# Nanobody variants against an AP2-like integrase N-terminal domain-containing protein

The target was an AP2-like integrase N-terminal domain-containing protein from Phytohabitans.

Target sequence: MARLAKLVEQANLISHEPIPGTPGVLVQVQLHHDRDRGWWEVTARETRGDRRKTQQRYQSEQEAQEVLGRVYALYEGQGRWEVQNYRER

Starting nanobody, numbered sequentially along the chain: EVQLVESGGGLVQPGGSLRLSCAASGFTISDYNMSWVRQAPGKGLEWVSYINGDSGYTNYADSVKGRFTISRDNSKNTLYLQMNSLRAEDTASYYCARGRKKYGPTGVWGQGTLVTVSS

Co-folded model of the target and the binder:
């Protein structure tokens, strides 16, 4: 299915507790913005185990960025965040 | 209903000690990764300490290593943060948080308890 919202930011949590034979990424977090509908969507996906995915939408970028900040702080001790920004120029 | 309630904050002199508690209800704390996170006045959130639910492995921010100890008492379903050798820069609201295994990217957070370190 074609993606209607734009990817704005993506972050990968690189584990401090390596598991032999597996990639070191534990969690991927993405921020999408749908200009037509005005929502901002935070998606978090585990890359191992149950591979759980959660999504939540917010009406403002500020609210979504506050959520990202909480996620980054909550998991910082388990690994190192690598953040990529995809904002259009 | 899942709930976390922090307590034990207060006013303390530099060099002093406090023990923070985080009482959990609606889930078993040893089944989850648990963290302490703090927020100084006017500043962003800063991770402090973490305990892995499965392995019991602990980790600390460099700024608190050797001074703070995270622990848990499973019989009381309670997480602790023992804070020794407190400094003015430790002044913050301290939150306990349950990792994101089941409740989306934000996890579950308590209301916070204020620690003020001042002479």
């Amino acid at each position: 299915m074609a993606r209607l919202a734009k990817l704005v930011e993506q972050a990968n949590l690189i584990s401090h507790e390596p598991i032999p034979g597996t990639p070191g990424v534990l969690v991927q977090v993405q921020l999408h913005h749908d200009r037509d509908r005005g929502w901002w969507e935070v998606t978090a996906r585990e890359t191992r185990g149950d591979r759980r995915k959660t999504q939540q939408r917010y009406q403002s970028e500020q609210e979504a960025q506050e959520v990202l900040g909480r996620v980054y702080a909550l998991y910082e001790g388990q690994g190192r965040w690598e953040v990529q920004n995809y904002r259009e120029r | 209903e899942v709930q976390l309630v922090e307590s034990g904050g207060g006013l303390v002199q530099p060099g002093g000690s406090l023990r923070l508690s985080c009482a959990a209800s609606g889930f078993t704390i040893s089944d989850y990764n648990m963290s302490w996170v703090r927020q100084a006045p006017g500043k962003g959130l800063e991770w402090v300490s973490y305990i892995n639910g499965d392995s019991g492995y602990t980790n600390y921010a460099d700024s608190v290593k050797g001074r703070f100890t995270i622990s848990r008492d499973n019989s009381k379903n309670t997480l602790y943060l023992q804070m020794n050798s407190l400094r003015a820069e430790d002044t913050a609201s301290y939150y306990c948080a349950r990792g994101r295994k089941k409740y989306g990217p934000t996890g579950v957070w308590g209301q916070g308890t204020l620690v003020t370190v001042s002479s």

All structures and effects on binding described here came from calculation, not from experiment.

## 1. Y50E, N59I and P105S

With Y50E, N59I and P105S, predicted affinity decreased sharply. In the parent sequence, the nanobody's CDR2 residues Y50 and N59 had packed on target Q78 and hydrogen-bonded to the target G77 backbone, while P105 in CDR3 rested on target A44. The variant had no reliable pose. Isoleucine cannot make a side-chain hydrogen bond, but any of the changes could have been responsible.

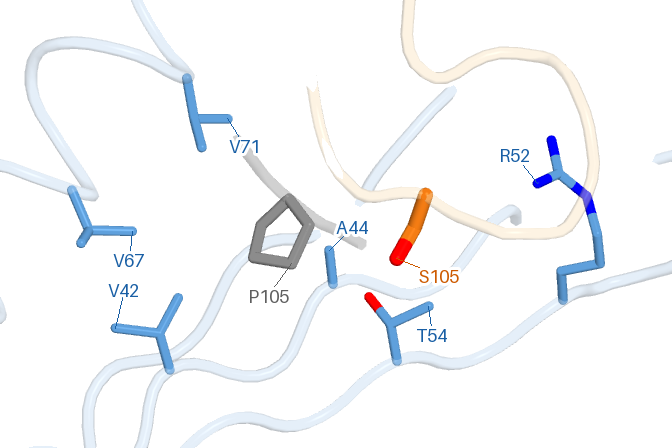
P105S overlaid on the parent pose near target V42, A44 and T54, with the old side chain gray, the new one orange and target residues blue. Throughout, dashed lines are the polar contacts of just the one model drawn; the description keeps to bonds found in a majority of the models.

## 2. S35L, Y50M and G99Y

The variant carrying S35L, Y50M and G99Y scored far below the parent sequence and could not be placed with confidence. S35 in CDR1 had hydrogen-bonded to the backbone of target L74, which G99 in CDR3 only grazed. Replacing both small residues may have crowded the target helix, while methionine removed the ring that had lain against target Q78.

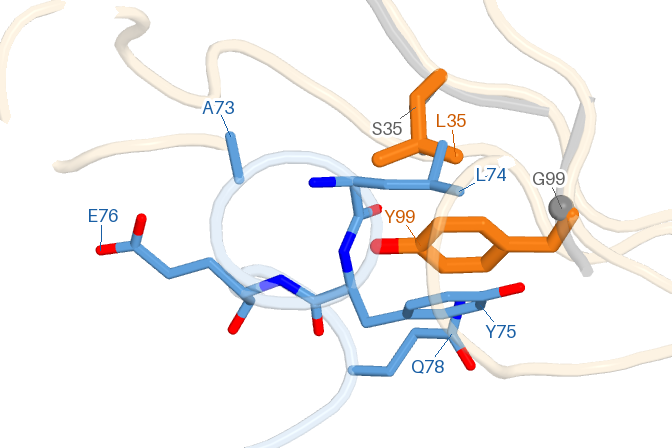
G99Y and S35L overlaid on the parent pose, with target A73, L74, Y75 and Q78.

## 3. N59T, K101D and G107V

Together, N59T, K101D and G107V were predicted to be neutral, and the parent sequence was kept. T59 preserved the hydrogen bond to target G77 and added packing on H16. In CDR3, D101 lost the backbone bond to target R52 and sat near the like-charged D50, while V107 made no lasting contact.

The pose shifted, apparently trading one patch for another. CDR2 gained contacts with target H16 and E17, but framework residues V37, L45 and W109 let go of target A73 and R70.

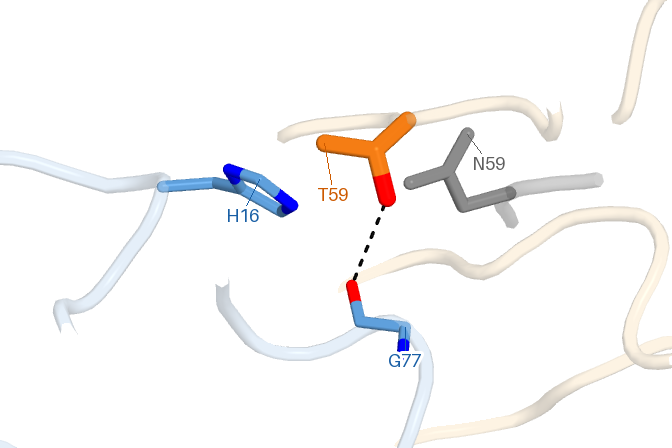
N59T with target H16 and G77.

## 4. S35R, Y57D and N59T

The calculation strongly disfavored the combination of S35R, Y57D and N59T, and gave no dependable pose. Threonine at 59 had been tolerated in variant 3, so the other changes were likelier causes. Arginine is much longer than the serine that bonded to target L74, and Y57D put a negative charge in CDR2 where tyrosine had brushed the acidic target E17.

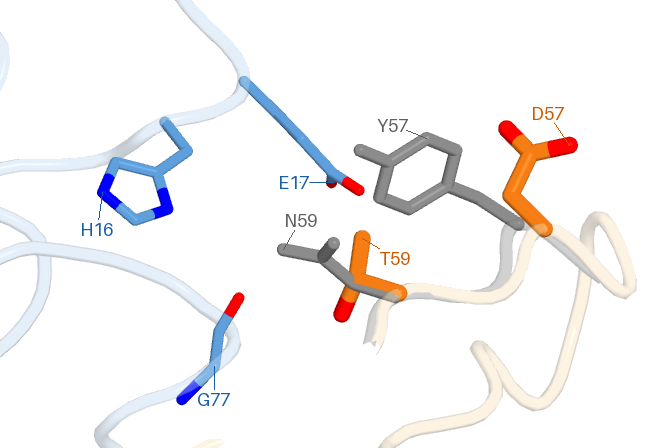
N59T and Y57D overlaid on the parent pose, with target H16, E17 and G77.

## 5. Y50R, K101R and G107D

Y50R, K101R and G107D were jointly predicted to be highly deleterious. The variant lacked the tyrosine that had packed on target Q78, kept a positive charge at 101 near target R52, and introduced a carboxylate where G107 had skimmed the hydrophobic target L74. With no trustworthy pose, these possible costs could not be separated.

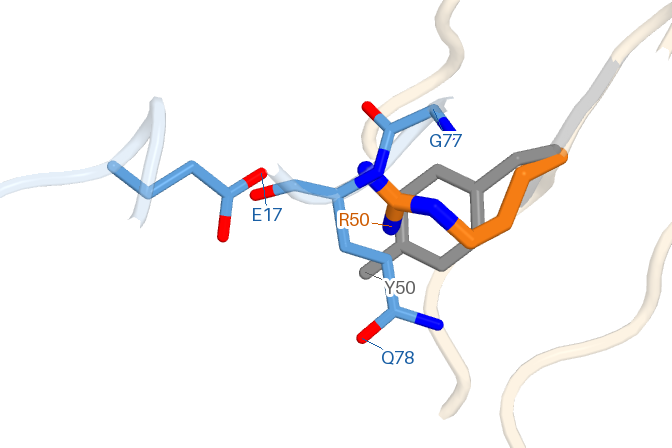
Y50R overlaid on the parent pose, with target E17, G77 and Q78.

## 6. N33R

The single change N33R scored below the parent sequence. N33 in CDR1 had made only glancing contact with target Q78, yet the arginine variant had no convincing pose. So faint a contact did not explain the result, although a long, charged side chain may fit poorly at this end of the target helix.

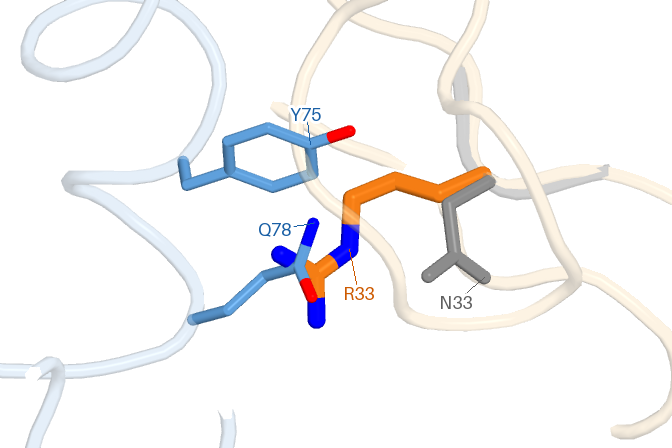
N33R overlaid on the parent pose, with target Y75 and Q78.

## 7. A97L, K101R and G104W

Predicted affinity fell steeply with A97L, K101R and G104W, and the placement became uncertain. All three changes enlarged CDR3 residues. A97 had lightly touched target L74, and G104 had just reached target T54. Leucine and tryptophan may have needed more room than was available, and losing the glycine could also have restricted the loop's shape.

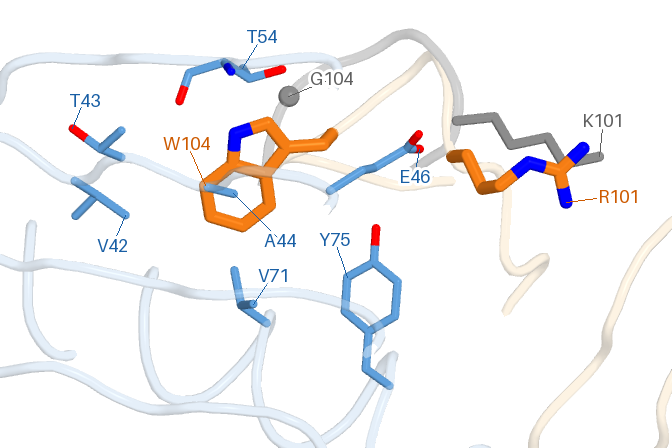
G104W and K101R with target V42, A44, E46, T54 and Y75.

## 8. Y57H

On its own, Y57H was predicted to be harmful. The CDR2 tyrosine had been in marginal contact with target E17, and the smaller, more polar histidine left the nanobody without a well-defined pose. The contacts offered no clear reason for the loss.

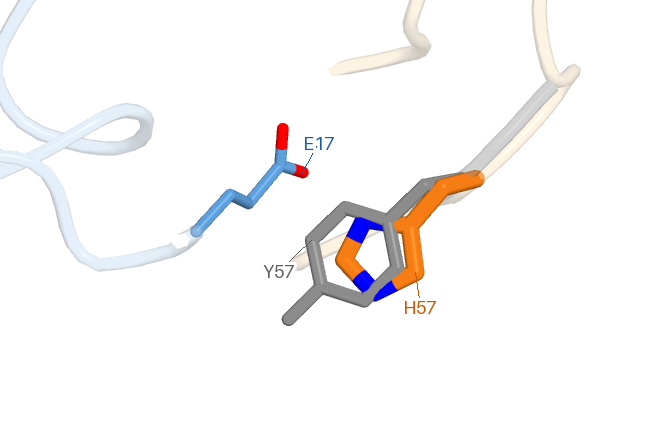
Y57H overlaid on the parent pose beside target E17.

## 9. K101L

K101L increased predicted affinity and was carried forward as the new parent sequence. The lysine had contributed a backbone hydrogen bond to target R52. Leucine instead packed on A44, R45 and E46 of a target strand and on Y75 of the helix. A branched, uncharged side chain probably suited this site because it could cover nonpolar surface without burying a charge. Nanobody N33, P105 and T106 also gained packing, on target Q78, Q56 and R70 respectively.

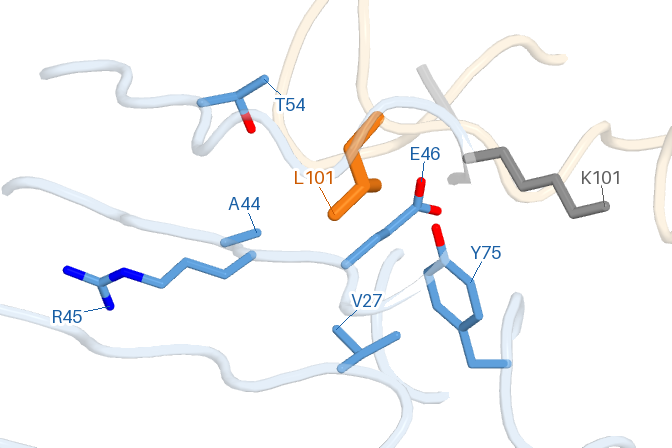
K101L, with the old nanobody overlaid on the new pose, among target A44, R45, E46 and Y75.

## 10. N33K, Y50N and L101N

A variant with N33K, Y50N and L101N was heavily disfavored by the calculation, which found no reliable pose. In the parent sequence, N33 hydrogen-bonded to target Q78 and Y50 packed on G77 and Q78, so both changes disturbed the same end of the helix. Asparagine at 101 was close to leucine in size but polar, and probably a poorer partner for target A44 and Y75.

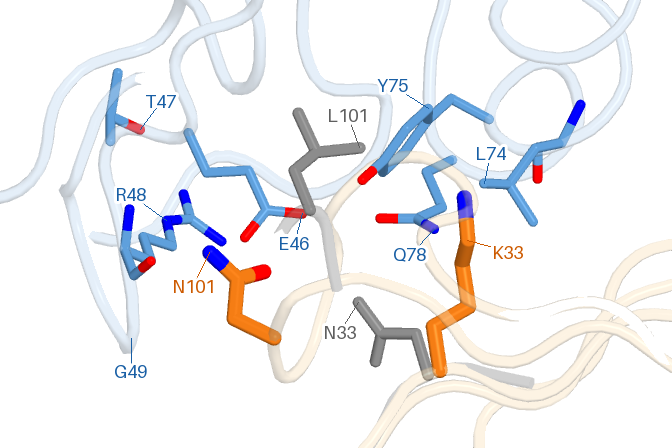
L101N and N33K overlaid on the parent pose, with target E46, L74, Y75 and Q78.

## 11. N33S, A97I and L101R

N33S, A97I and L101R together lowered predicted affinity greatly, leaving the pose unresolved. Serine may have been too short to keep the hydrogen bond to target Q78, and isoleucine added bulk beside target L74. Arginine returned a positive charge to the site where leucine had outperformed lysine, though its share of the loss was not isolated.

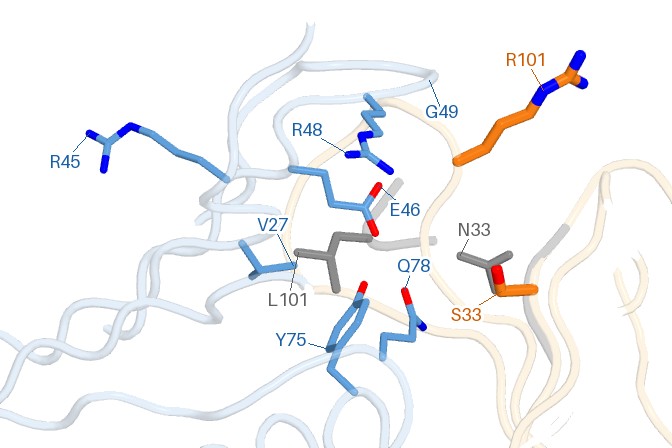
L101R and N33S overlaid on the parent pose, with target R45, E46, Y75 and Q78.

## 12. G99K, P105A and G107P

The CDR3 changes G99K, P105A and G107P were predicted to be very harmful. G99 had made a backbone hydrogen bond to target Y75, P105 had packed on target V42, Q56 and V67, and G107 had lain at the edge of L74. No credible pose emerged. Alanine offered less packing surface, and replacing both glycines may have altered the path of the loop.

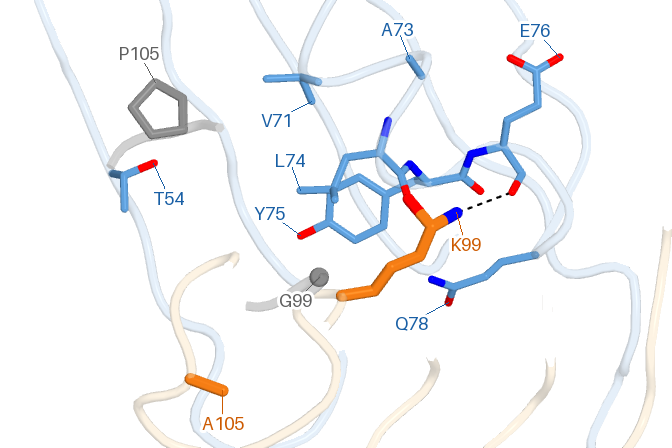
G99K and P105A with target T54, V71, L74 and Y75.

## 13. D54E, G99P and K102G

Introducing D54E, G99P and K102G was predicted to be beneficial, and this variant became the parent sequence. P99 exchanged the glycine's backbone bond for packing on target L74 and Y75. Nanobody L101 now made a backbone bond to Y75, and both R100 and L101 packed on target R52.

G102 only brushed target R52 and T54, and position 54 in CDR2 made no stable contact before or after. Proline may have steadied the loop while glycine let it turn, but neither change was tested alone.

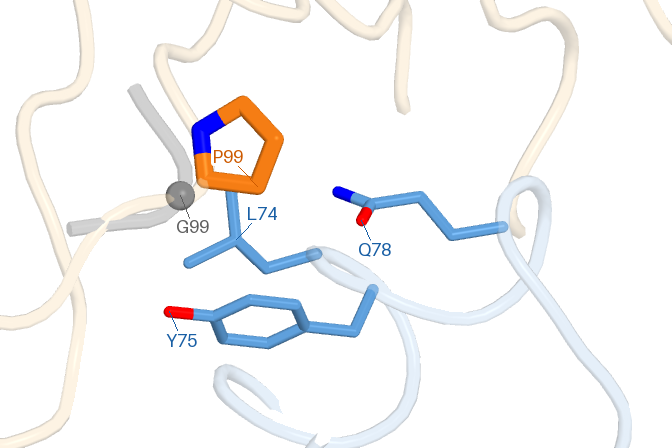
G99P with target L74, Y75 and Q78.

## 14. P99H, Y103F and G104D

With P99H, Y103F and G104D, the nanobody scored below its parent sequence. H99 kept the packing on target L74 and Y75 and added a hydrogen bond to Q78, while F103 and D104 made only faint contacts. However, R100 lost its salt bridge to target D50 and its packing on R52, and L101 left A44, although it reached V27. The new hydrogen bond apparently did not repay the rearrangement of the loop.

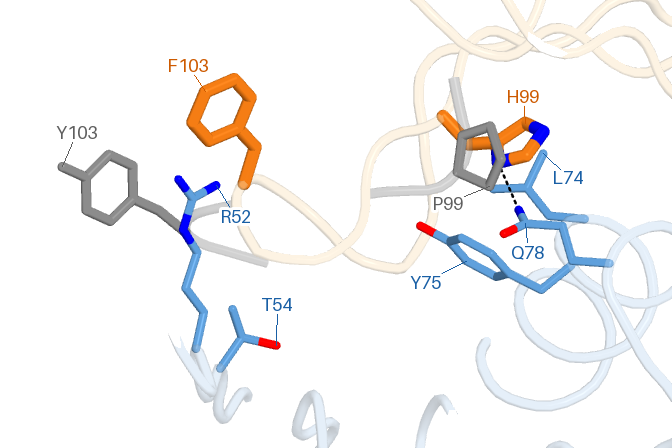
P99H and Y103F with target R52, T54, L74, Y75 and Q78.

## 15. P99G, L101S and P105A

Predicted affinity decreased when P99G, L101S and P105A were combined. Each change removed nonpolar surface from CDR3. S101 kept none of the leucine's contacts, G99 scarcely reached target L74, and A105 only skimmed the target where proline had packed. R100 also lost its hold on target D50 and R52, and T106 came off R70, suggesting that the loop had loosened as a whole.

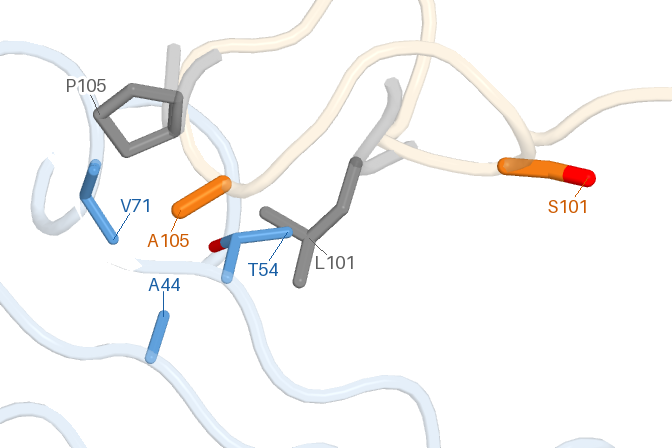
L101S and P105A, with the old nanobody overlaid on the new pose, near target A44, T54 and V71.

## 16. Y103S, P105D and T106F

The calculation favored Y103S, P105D and T106F, and all three were carried forward. T106 had rested on target V67 and R70. F106 reached between the target's strands and helix, packing on V42, A44, T54, Q56, V67 and V71, including the surface that P105 had covered. An aromatic ring suits such a largely nonpolar patch, and probably drove the gain, though it was not tested alone.

D105 and G102 made backbone hydrogen bonds to target T54, while S103 gave up only slight contacts. L101 lost its backbone bond to target Y75 but extended its packing to K53 and T54.

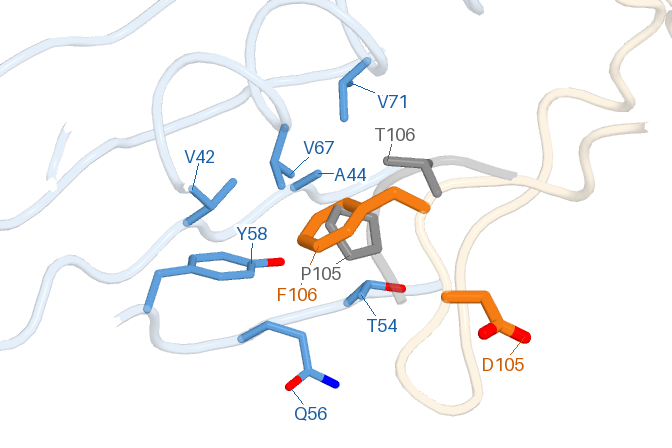
T106F and P105D with target V42, A44, T54, Q56, V67 and V71.

## 17. P99N, L101T and F106N

P99N, L101T and F106N sent predicted affinity far below that of the parent sequence. N99 still packed on target L74 and Y75, and both N99 and T101 hydrogen-bonded to Q78. But T101 lost the leucine's broad packing, and N106 merely grazed the helix. The backbone bonds from G104 to target Q56 and from D105 to T54 also disappeared. Smaller polar residues seemed unable to replace the hydrophobic anchors.

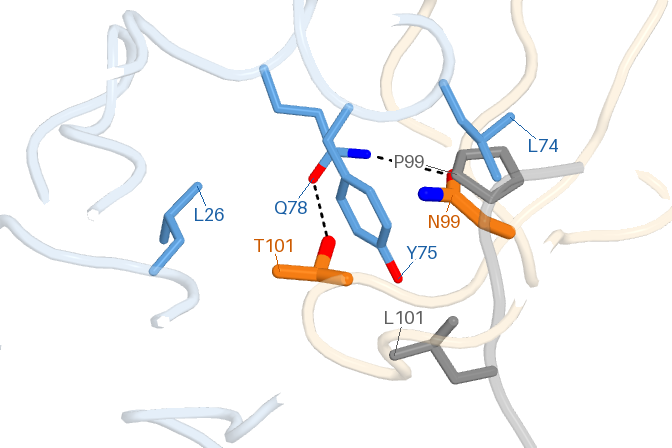
L101T and P99N, with the old nanobody overlaid on the new pose, near target L74, Y75 and Q78.

## What the target wants from a binder

The best design was variant 16, carrying D54E, G99P, K101L, K102G, Y103S, P105D and T106F. It scored far above the starting nanobody, and its interface was predicted with confidence.

Final sequence: EVQLVESGGGLVQPGGSLRLSCAASGFTISDYNMSWVRQAPGKGLEWVSYINGESGYTNYADSVKGRFTISRDNSKNTLYLQMNSLRAEDTASYYCARPRLGSGDFGVWGQGTLVTVSS

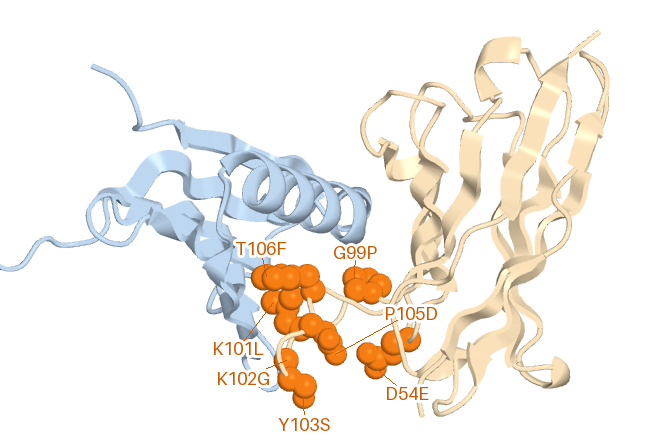
The final complex, with the target pale blue, the nanobody pale orange and the side chains that differ from the start as orange spheres.

The predictions favored hydrophobic CDR3 side chains spanning the target's strands and helix: leucine at 101 against A44 and Y75, phenylalanine at 106 among V42, V67 and V71, and proline at 99 on L74 and Y75. Only the leucine's benefit was isolated. Around these anchors, the backbone of G102, G104 and D105 bonded to target T54 and Q56, and R100 formed a salt bridge with D50 despite the nearby positive charge of R52.

Along the helix, the calculations favored keeping the original residues. Short polar side chains at nanobody positions 33, 35 and 59 bonded to target Q78, L74 and G77. Aromatic Y50 covered G77 and Q78, while hydrophobic V37, L45, W47 and W109 packed along the stretch from R70 to G77.

The predictions argued against arginine at 33 and histidine at 57, each harmful alone. Less certainly, since the changes came in groups, they discouraged bulk at 35, 97 and 104, replacement of Y50, and polar or charged substitutes for L101 and F106. Extra hydrogen bonds to target Q78 did not compensate when CDR3 lost its packing.